A loop aspartate, met by both side chains and backbone of the starting binder, marks the binding site on the Suppressor of fused domain protein from Bacillota. Beside it lie a helix bearing a tryptophan and a sheet of mixed hydrophobic and charged residues. All structures and binding changes described here are computed predictions, not observations.

The target sequence, possibly one domain of the protein, is: MTRMEAQVHIENYLKSHNIRYAKNVDNGIPHITILYVNCDRCPDNILESCIWFYKDVMEARVYYDQTAANWCRISSHIPELMRLLNYINARVWPRTTDGMGNGLYMPSCLYTSRIYLTEDDRYDITLTSMIPYDFFELAPLESEDFITAYCPSLLDELSPAIFGVLFGRLDTEQTIEYIKKNILHEVD

The starting 66-residue minibinder is: PRTELLSPEARALLIELVDLPFGNQVESVEQMREMVAASGIDTSTKPFDDAFEVVLNAHDRGSRRR

Folding the sequences together gives this model.
């Protein structure tokens, strides 16, 4: 599958799901931007997203809005946030379902993601994943659900943990316990 | 830089703006305002300015690779 074929497939998916988007080309690299405005937990109930179509792989990013970035810029709790993001990268995998609609967290080469705070002056807490077009071809609808639903849902669900640490309302251990119970659904 | 959450009025307008077709292809800020005004939205208010800025900034921020 070519990147143009992958982009067309994603655009058709977005249109069929009534998801508004903008598209552009920057230095020969096509990209899509999406604004999600009905999130439950994140700041302003907004998540922003972009999908970059490199030659052999797409990169899908989702991140909190400018208000959240501005909070990161002024916070004195960045070291605690970094420890939290390290835990999340180690123990929190993309959601799947068990056929009954329950979320399952398991490693997969098709559903890998990472979360980081950008080191530039933008201060974006970003969840990103890379999907090669050859993998996209194998499961295009699941890949589109992952990009447009599972990744945004995960970052929205992480919001109380992330901003709890960022504002000093939770320490790292309390926040890990929150994640275990409310996101991973672990049983003691 | 803004550190306050959007007002309820701005958030309501933002939801309306996201449903408009200009989010798919727009060539200029003036064209975007004209399409919004043609849809019947009052573009002269502070809540509109705040909501419209969110849309413009989201697309601009997404246009950067990182």
């Amino acid at each position: 599958m070519t990147r143009m074929e992958a982009q067309v497939h994603i655009e058709n998916y977005l249109k069929s799901h009534n998801i508004r988007y903008a598209k552009n080309v920057d230095n020969g690299i096509p990209h899509i931007t999406i604004l999600y405005v009905n999130c439950d937990r994140c700041p302003d109930n907004i998540l922003e997203s972009c999908i970059w179509f490199y030659k052999d792989v797409m990169e899908a990013r989702v991140y909190y809005d400018q208000t959240a970035a501005n909070w990161c810029r002024i916070s004195s709790h960045i070291p605690e946030l970094m420890r939290l993001l390290n835990y999340i990268n180690a123990r929190v995998w993309p959601r799947t379902t068990d056929g009954m609609g329950n979320g399952l967290y398991m490693p997969s080469c098709l559903y890998t993601s990472r979360i980081y705070l950008t080191e530039d002056d933008r201060y974006d807490i970003t969840l990103t994943s890379m999907i090669p077009y050859d993998f996209f071809e194998l499961a295009p609808l699941e890949s589109e659900d992952f990009i447009t639903a599972y990744c945004p849902s995960l970052l929205d669900e992480l919001s109380p943990a992330i901003f709890g640490v960022l504002f000093g309302r939770l320490d790292t251990e309390q926040t890990i316990e929150y994640i275990k119970k409310n996101i991973l659904h672990e049983v003691d | 830089p803004r550190t306050e959450l959007l007002s309820p009025e701005a958030r309501a307008l933002l939801i309306e703006l996201v449903d408009l077709p200009f989010g798919n292809q727009v060539e200029s800020v003036e064209q975007m305002r004209e399409m919004v005004a043609a849809s019947g939205i009052d573009t002269s208010t502070k809540p509109f300015d705040d909501a419209f800025e969110v849309v413009l900034n989201a697309h601009d921020r997404g246009s950067r690779r990182r």

The first variant, L5N, replaces a leucine in the binder's N-terminal loop that rests against target P43, W71 and that aspartate, D44. The binder bearing it is predicted to fall far short of the starting design. No reliable pose emerges, suggesting that a polar amide cannot replace leucine between proline and tryptophan.

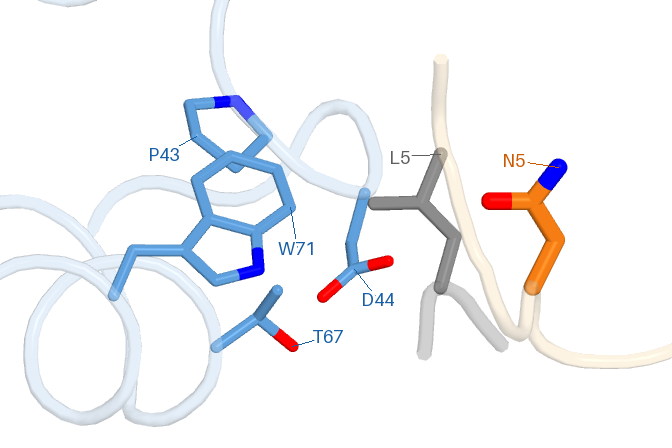
L5N is shown with target P43, D44, T67 and W71, the old side chain gray, the new orange and target residues blue. Each close-up shows one of several predicted models, with close polar atoms joined by dashes; some don't hold up in repeat predictions, and the text doesn't count them.

In R11H+H59F, the helix 1 arginine being replaced hydrogen-bonds to the target's D44 backbone and touches N45, while the helix 3 histidine meets A22 and T33. The predicted outcome is a gain, and the pair becomes the running best. H11 bonds to the backbones of target V37 and D44, and F59 retains A22. Either the added hydrogen bond or the less polar ring could be responsible.

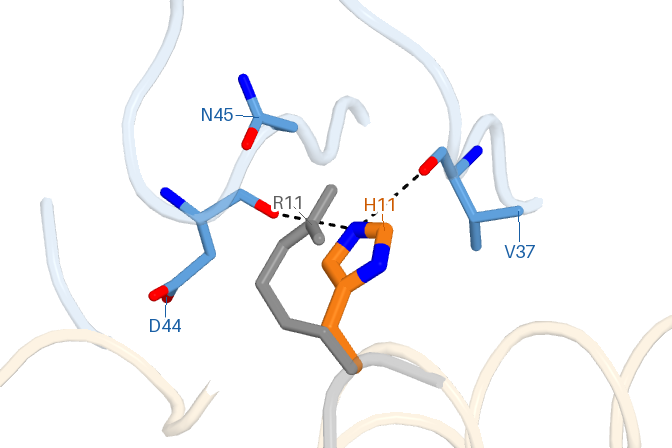
R11H is shown with target V37, D44 and N45.

I15D alters a helix 1 residue lying against target V37. Its affinity is estimated to be lower than that of the running best. The aspartate only grazes target R20, V37 and N38, probably because a short, charged group covers valine poorly.

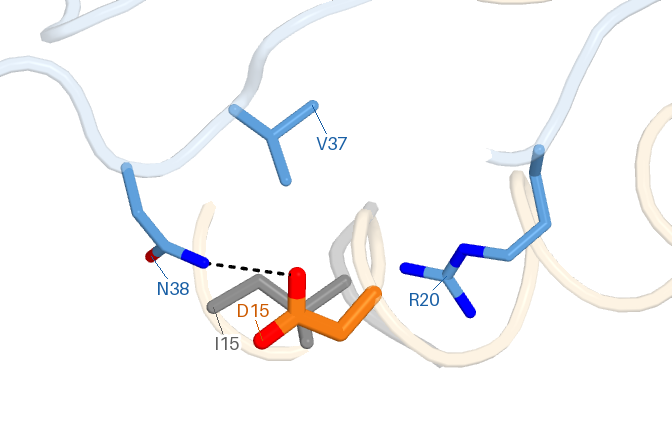
I15D appears with target R20, V37 and N38.

R65E reverses a charge in the binder's tail, where the arginine leans on target Y54. This binder is predicted to perform like the running best and is not kept. The glutamate settles against target W52, so charge seems to matter little here.

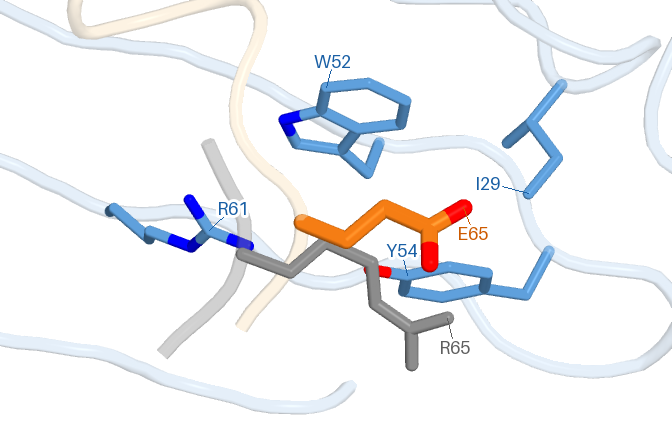
R65E is drawn with target I29, W52, Y54 and R61.

R61K replaces a helix 3 arginine that forms salt bridges with target E48 and D124, lies against Y63, and hydrogen-bonds to Q66 and the Y64 backbone. Against the running best, the computed outcome is a loss. The lysine touches target N24 instead. Positive charge alone appears insufficient, as the network likely needs arginine's flat, branched array of donors.

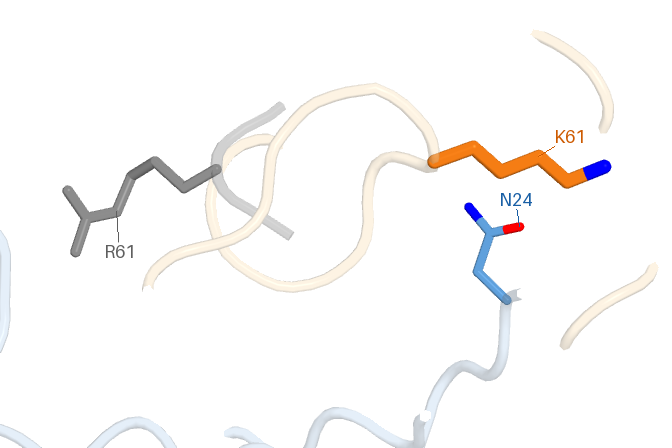
R61K is shown with target N24, the old binder laid onto the new pose.

Q25R changes a binder loop glutamine that sits against target Y21 and K23. Estimated affinity is far below that of the running best. The arginine finds no lasting partner and the binder shifts, perhaps because a longer, positive side chain is unwelcome beside the target's lysine.

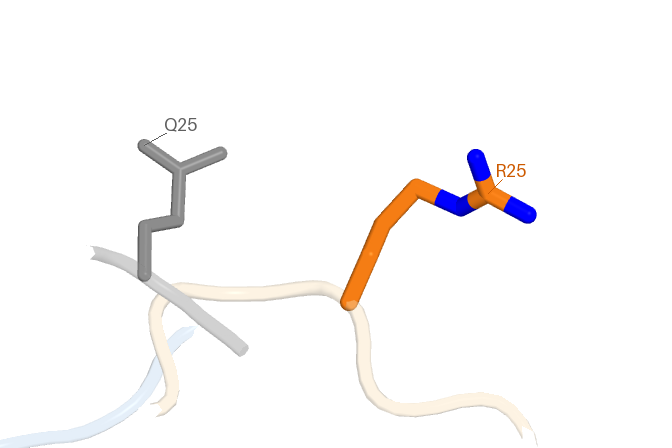
Q25R is shown with the old binder laid onto the new pose and no target residue close enough to draw.

F59G removes the helix 3 ring that covers target A22. The resulting binder is predicted to underperform the running best. Glycine makes no steady contact, the pose moves, and neighbouring A58 leaves target E48. Lost packing and a more flexible helix are both plausible causes.

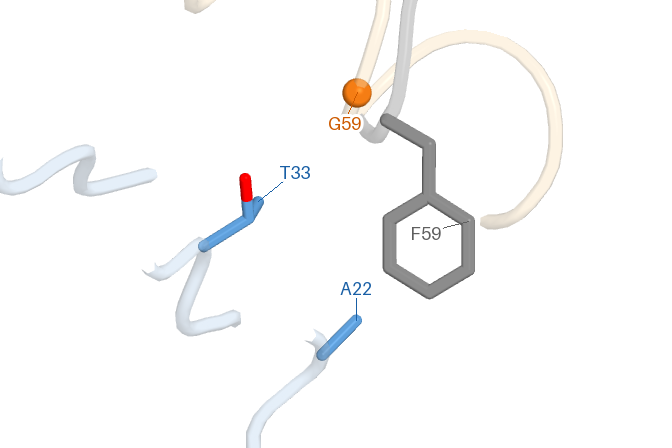
F59G appears with target A22 and T33.

V26P swaps a binder loop valine that also touches target A22. The modelled outcome is a wash, so valine stays. Proline keeps that contact and adds a backbone hydrogen bond with target K23, suggesting that either compact side chain fits.

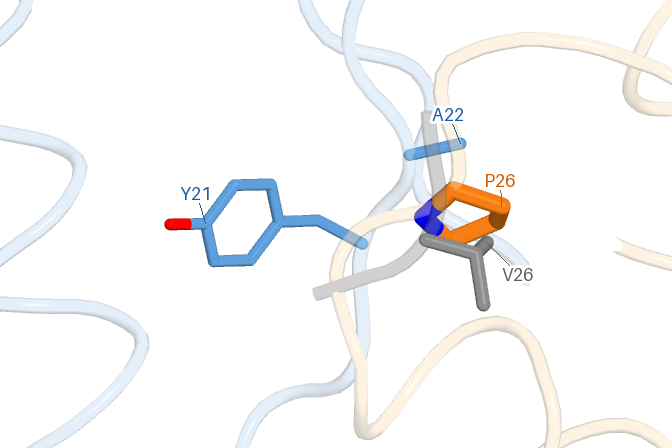
V26P is drawn with target Y21 and A22.

T3F+F22Y changes an N-terminal threonine, which holds target W71 by packing and a backbone hydrogen bond, and a helix 1 phenylalanine resting on target R20. Affinity is estimated to be close to that of the running best, and neither swap is retained. F3 keeps W71 and reaches target N70 and I74, while Y22 stays on R20. Both seem tolerated, although opposing effects could cancel.

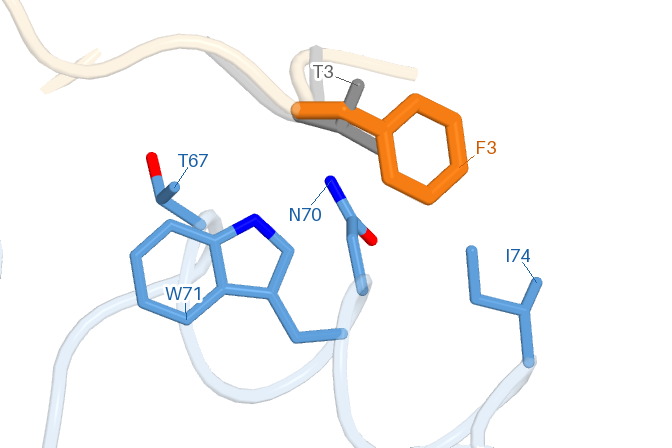
T3F is shown with target T67, N70, W71 and I74.

F59Y+R61I alters both the ring on target A22 and the arginine bridging target E48 and D124. This binder is predicted to underperform the running best by a wide margin. In a displaced pose, Y59 meets target R20 and I61 has no stable partner. Losing the arginine network is a likely contributor, given R61K, but the tyrosine's share cannot be separated.

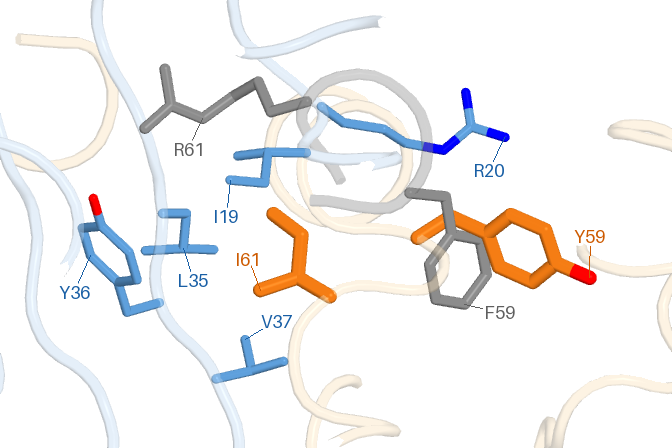
F59Y+R61I appears with target I19, R20, L35, Y36 and V37, the old binder laid onto the new pose.

P21T replaces a helix 1 proline with no persistent target contact. The predicted outcome is a gain, making this the running best. Threonine likewise stays off the target, while binder G62 moves its backbone hydrogen bond from target W52 to H31. These contacts do not explain the gain; removing proline may let the helix settle better.

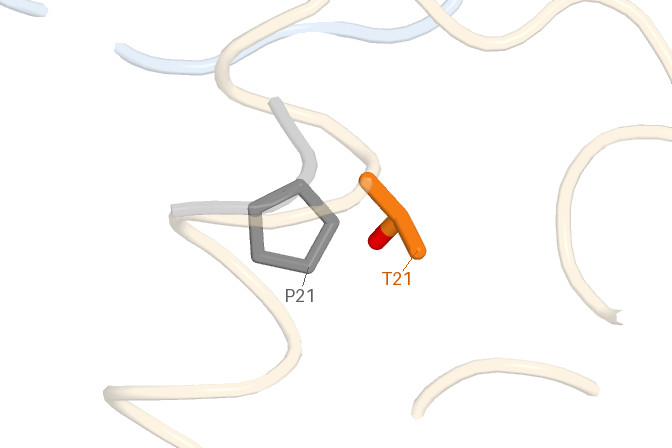
P21T is shown with no target residue close enough to draw.

V26F+V55K replaces the loop valine whose backbone now pairs with target K23 and a helix 3 valine that brushes target L35. Estimated affinity is much lower than that of the running best. Neither new residue holds the target, the pose changes, and binder F22 loses contacts with target Y21, A22 and T33. Bulk in the loop or charge near a hydrophobic surface could each be responsible.

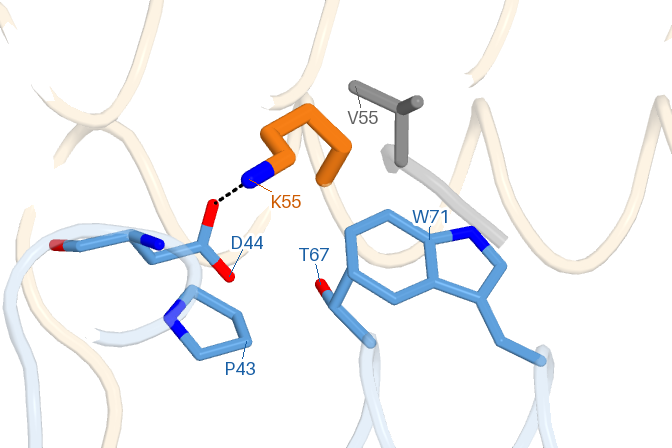
V55K is drawn with target P43, D44, T67 and W71, the old binder laid onto the new pose.

G62H adds a side chain to the helix 3 glycine bonded through its backbone to target H31. The binder bearing it is expected to match the running best, and glycine is kept. H62 lies against target W52 while binder F22 loses some contacts, possibly an even trade.

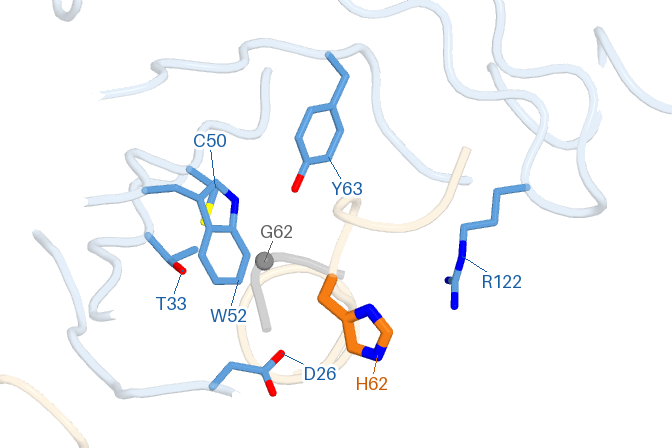
G62H appears with target D26, T33, C50, W52, Y63 and R122.

F22Q replaces a residue that now spreads across target R20, Y21, A22, T33 and L35 and pairs with the Y21 backbone. Relative to the running best, the computed outcome is a loss. Glutamine hydrogen-bonds to R20 and rests on it but gives up the remainder, so a polar bond apparently cannot replace broad aromatic packing.

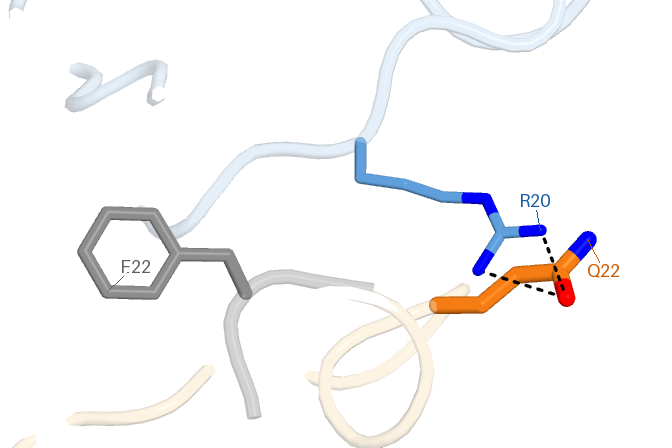
F22Q is shown with target R20, the old binder laid onto the new pose.

D19N+E27Y removes two binder acids, one in helix 1 forming a salt bridge with target R20, the other in the loop against target K23. Affinity is estimated to be far lower than that of the running best. The binder cannot be placed with confidence. Lost charge complementarity is a reasonable inference, though neither swap is tested alone.

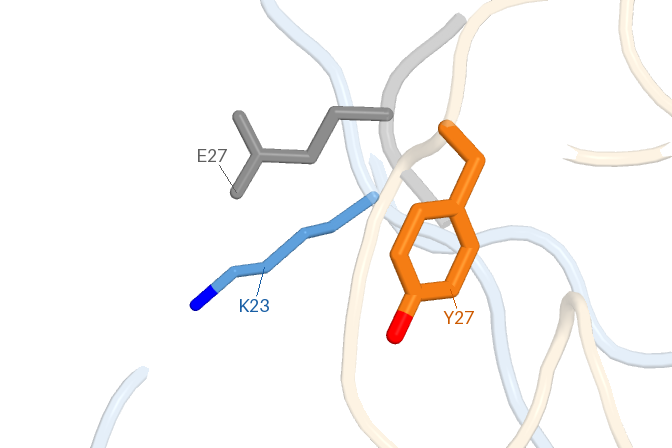
E27Y is drawn with target K23, the variant laid onto the earlier design's pose.

P1S changes the binder's first residue, which skims target N70. This binder is predicted to outperform the running best and replaces it. Serine only brushes N70 and R73, which hardly explains the result. Elsewhere, binder Q25, V26 and R61 gain packing on target K23, A22 and Q66 respectively, perhaps through subtle reseating.

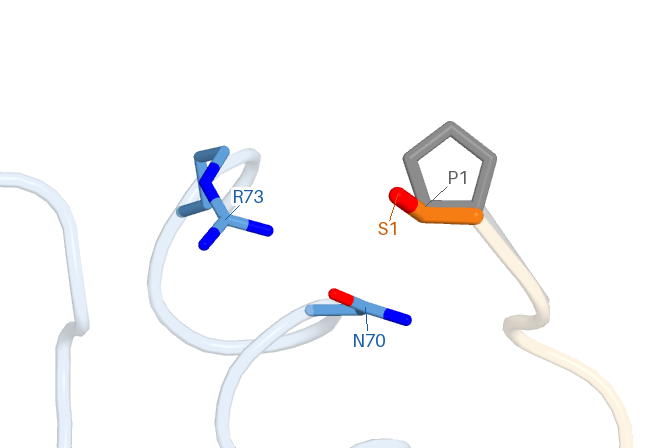
P1S appears with target N70 and R73.

The best design overall carries P1S+R11H+P21T+H59F, has a confidently modelled interface, and is predicted to bind far better than the start. Its sequence is: SRTELLSPEAHALLIELVDLTFGNQVESVEQMREMVAASGIDTSTKPFDDAFEVVLNAFDRGSRRR

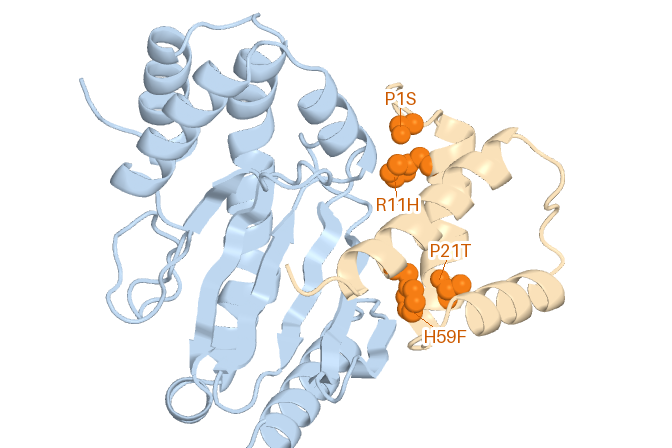
The final complex is shown with the target pale blue, the binder pale orange and side chains that differ from the start as orange spheres.

For this target, the predictions favor hydrophobic binder side chains at position 5, against target P43 and W71, and at 15, against V37, with aromatic rings at 22 and 59 around target A22. They favor arginine at 61 for target E48 and D124, glutamine at 25, a compact residue at 26, and keeping the acidic pair at 19 and 27 opposite target R20 and K23. Histidine at 11, tested only alongside F59, bonds to the target backbone at V37 and D44. Serine at 1 and threonine at 21 are preferred to proline despite little direct contact, while positions 3, 62 and 65 appear permissive. The changes to avoid are polar or glycine replacements at the hydrophobic anchors, lysine for arginine at 61, arginine at 25, and bulk at 26 combined with charge at 55.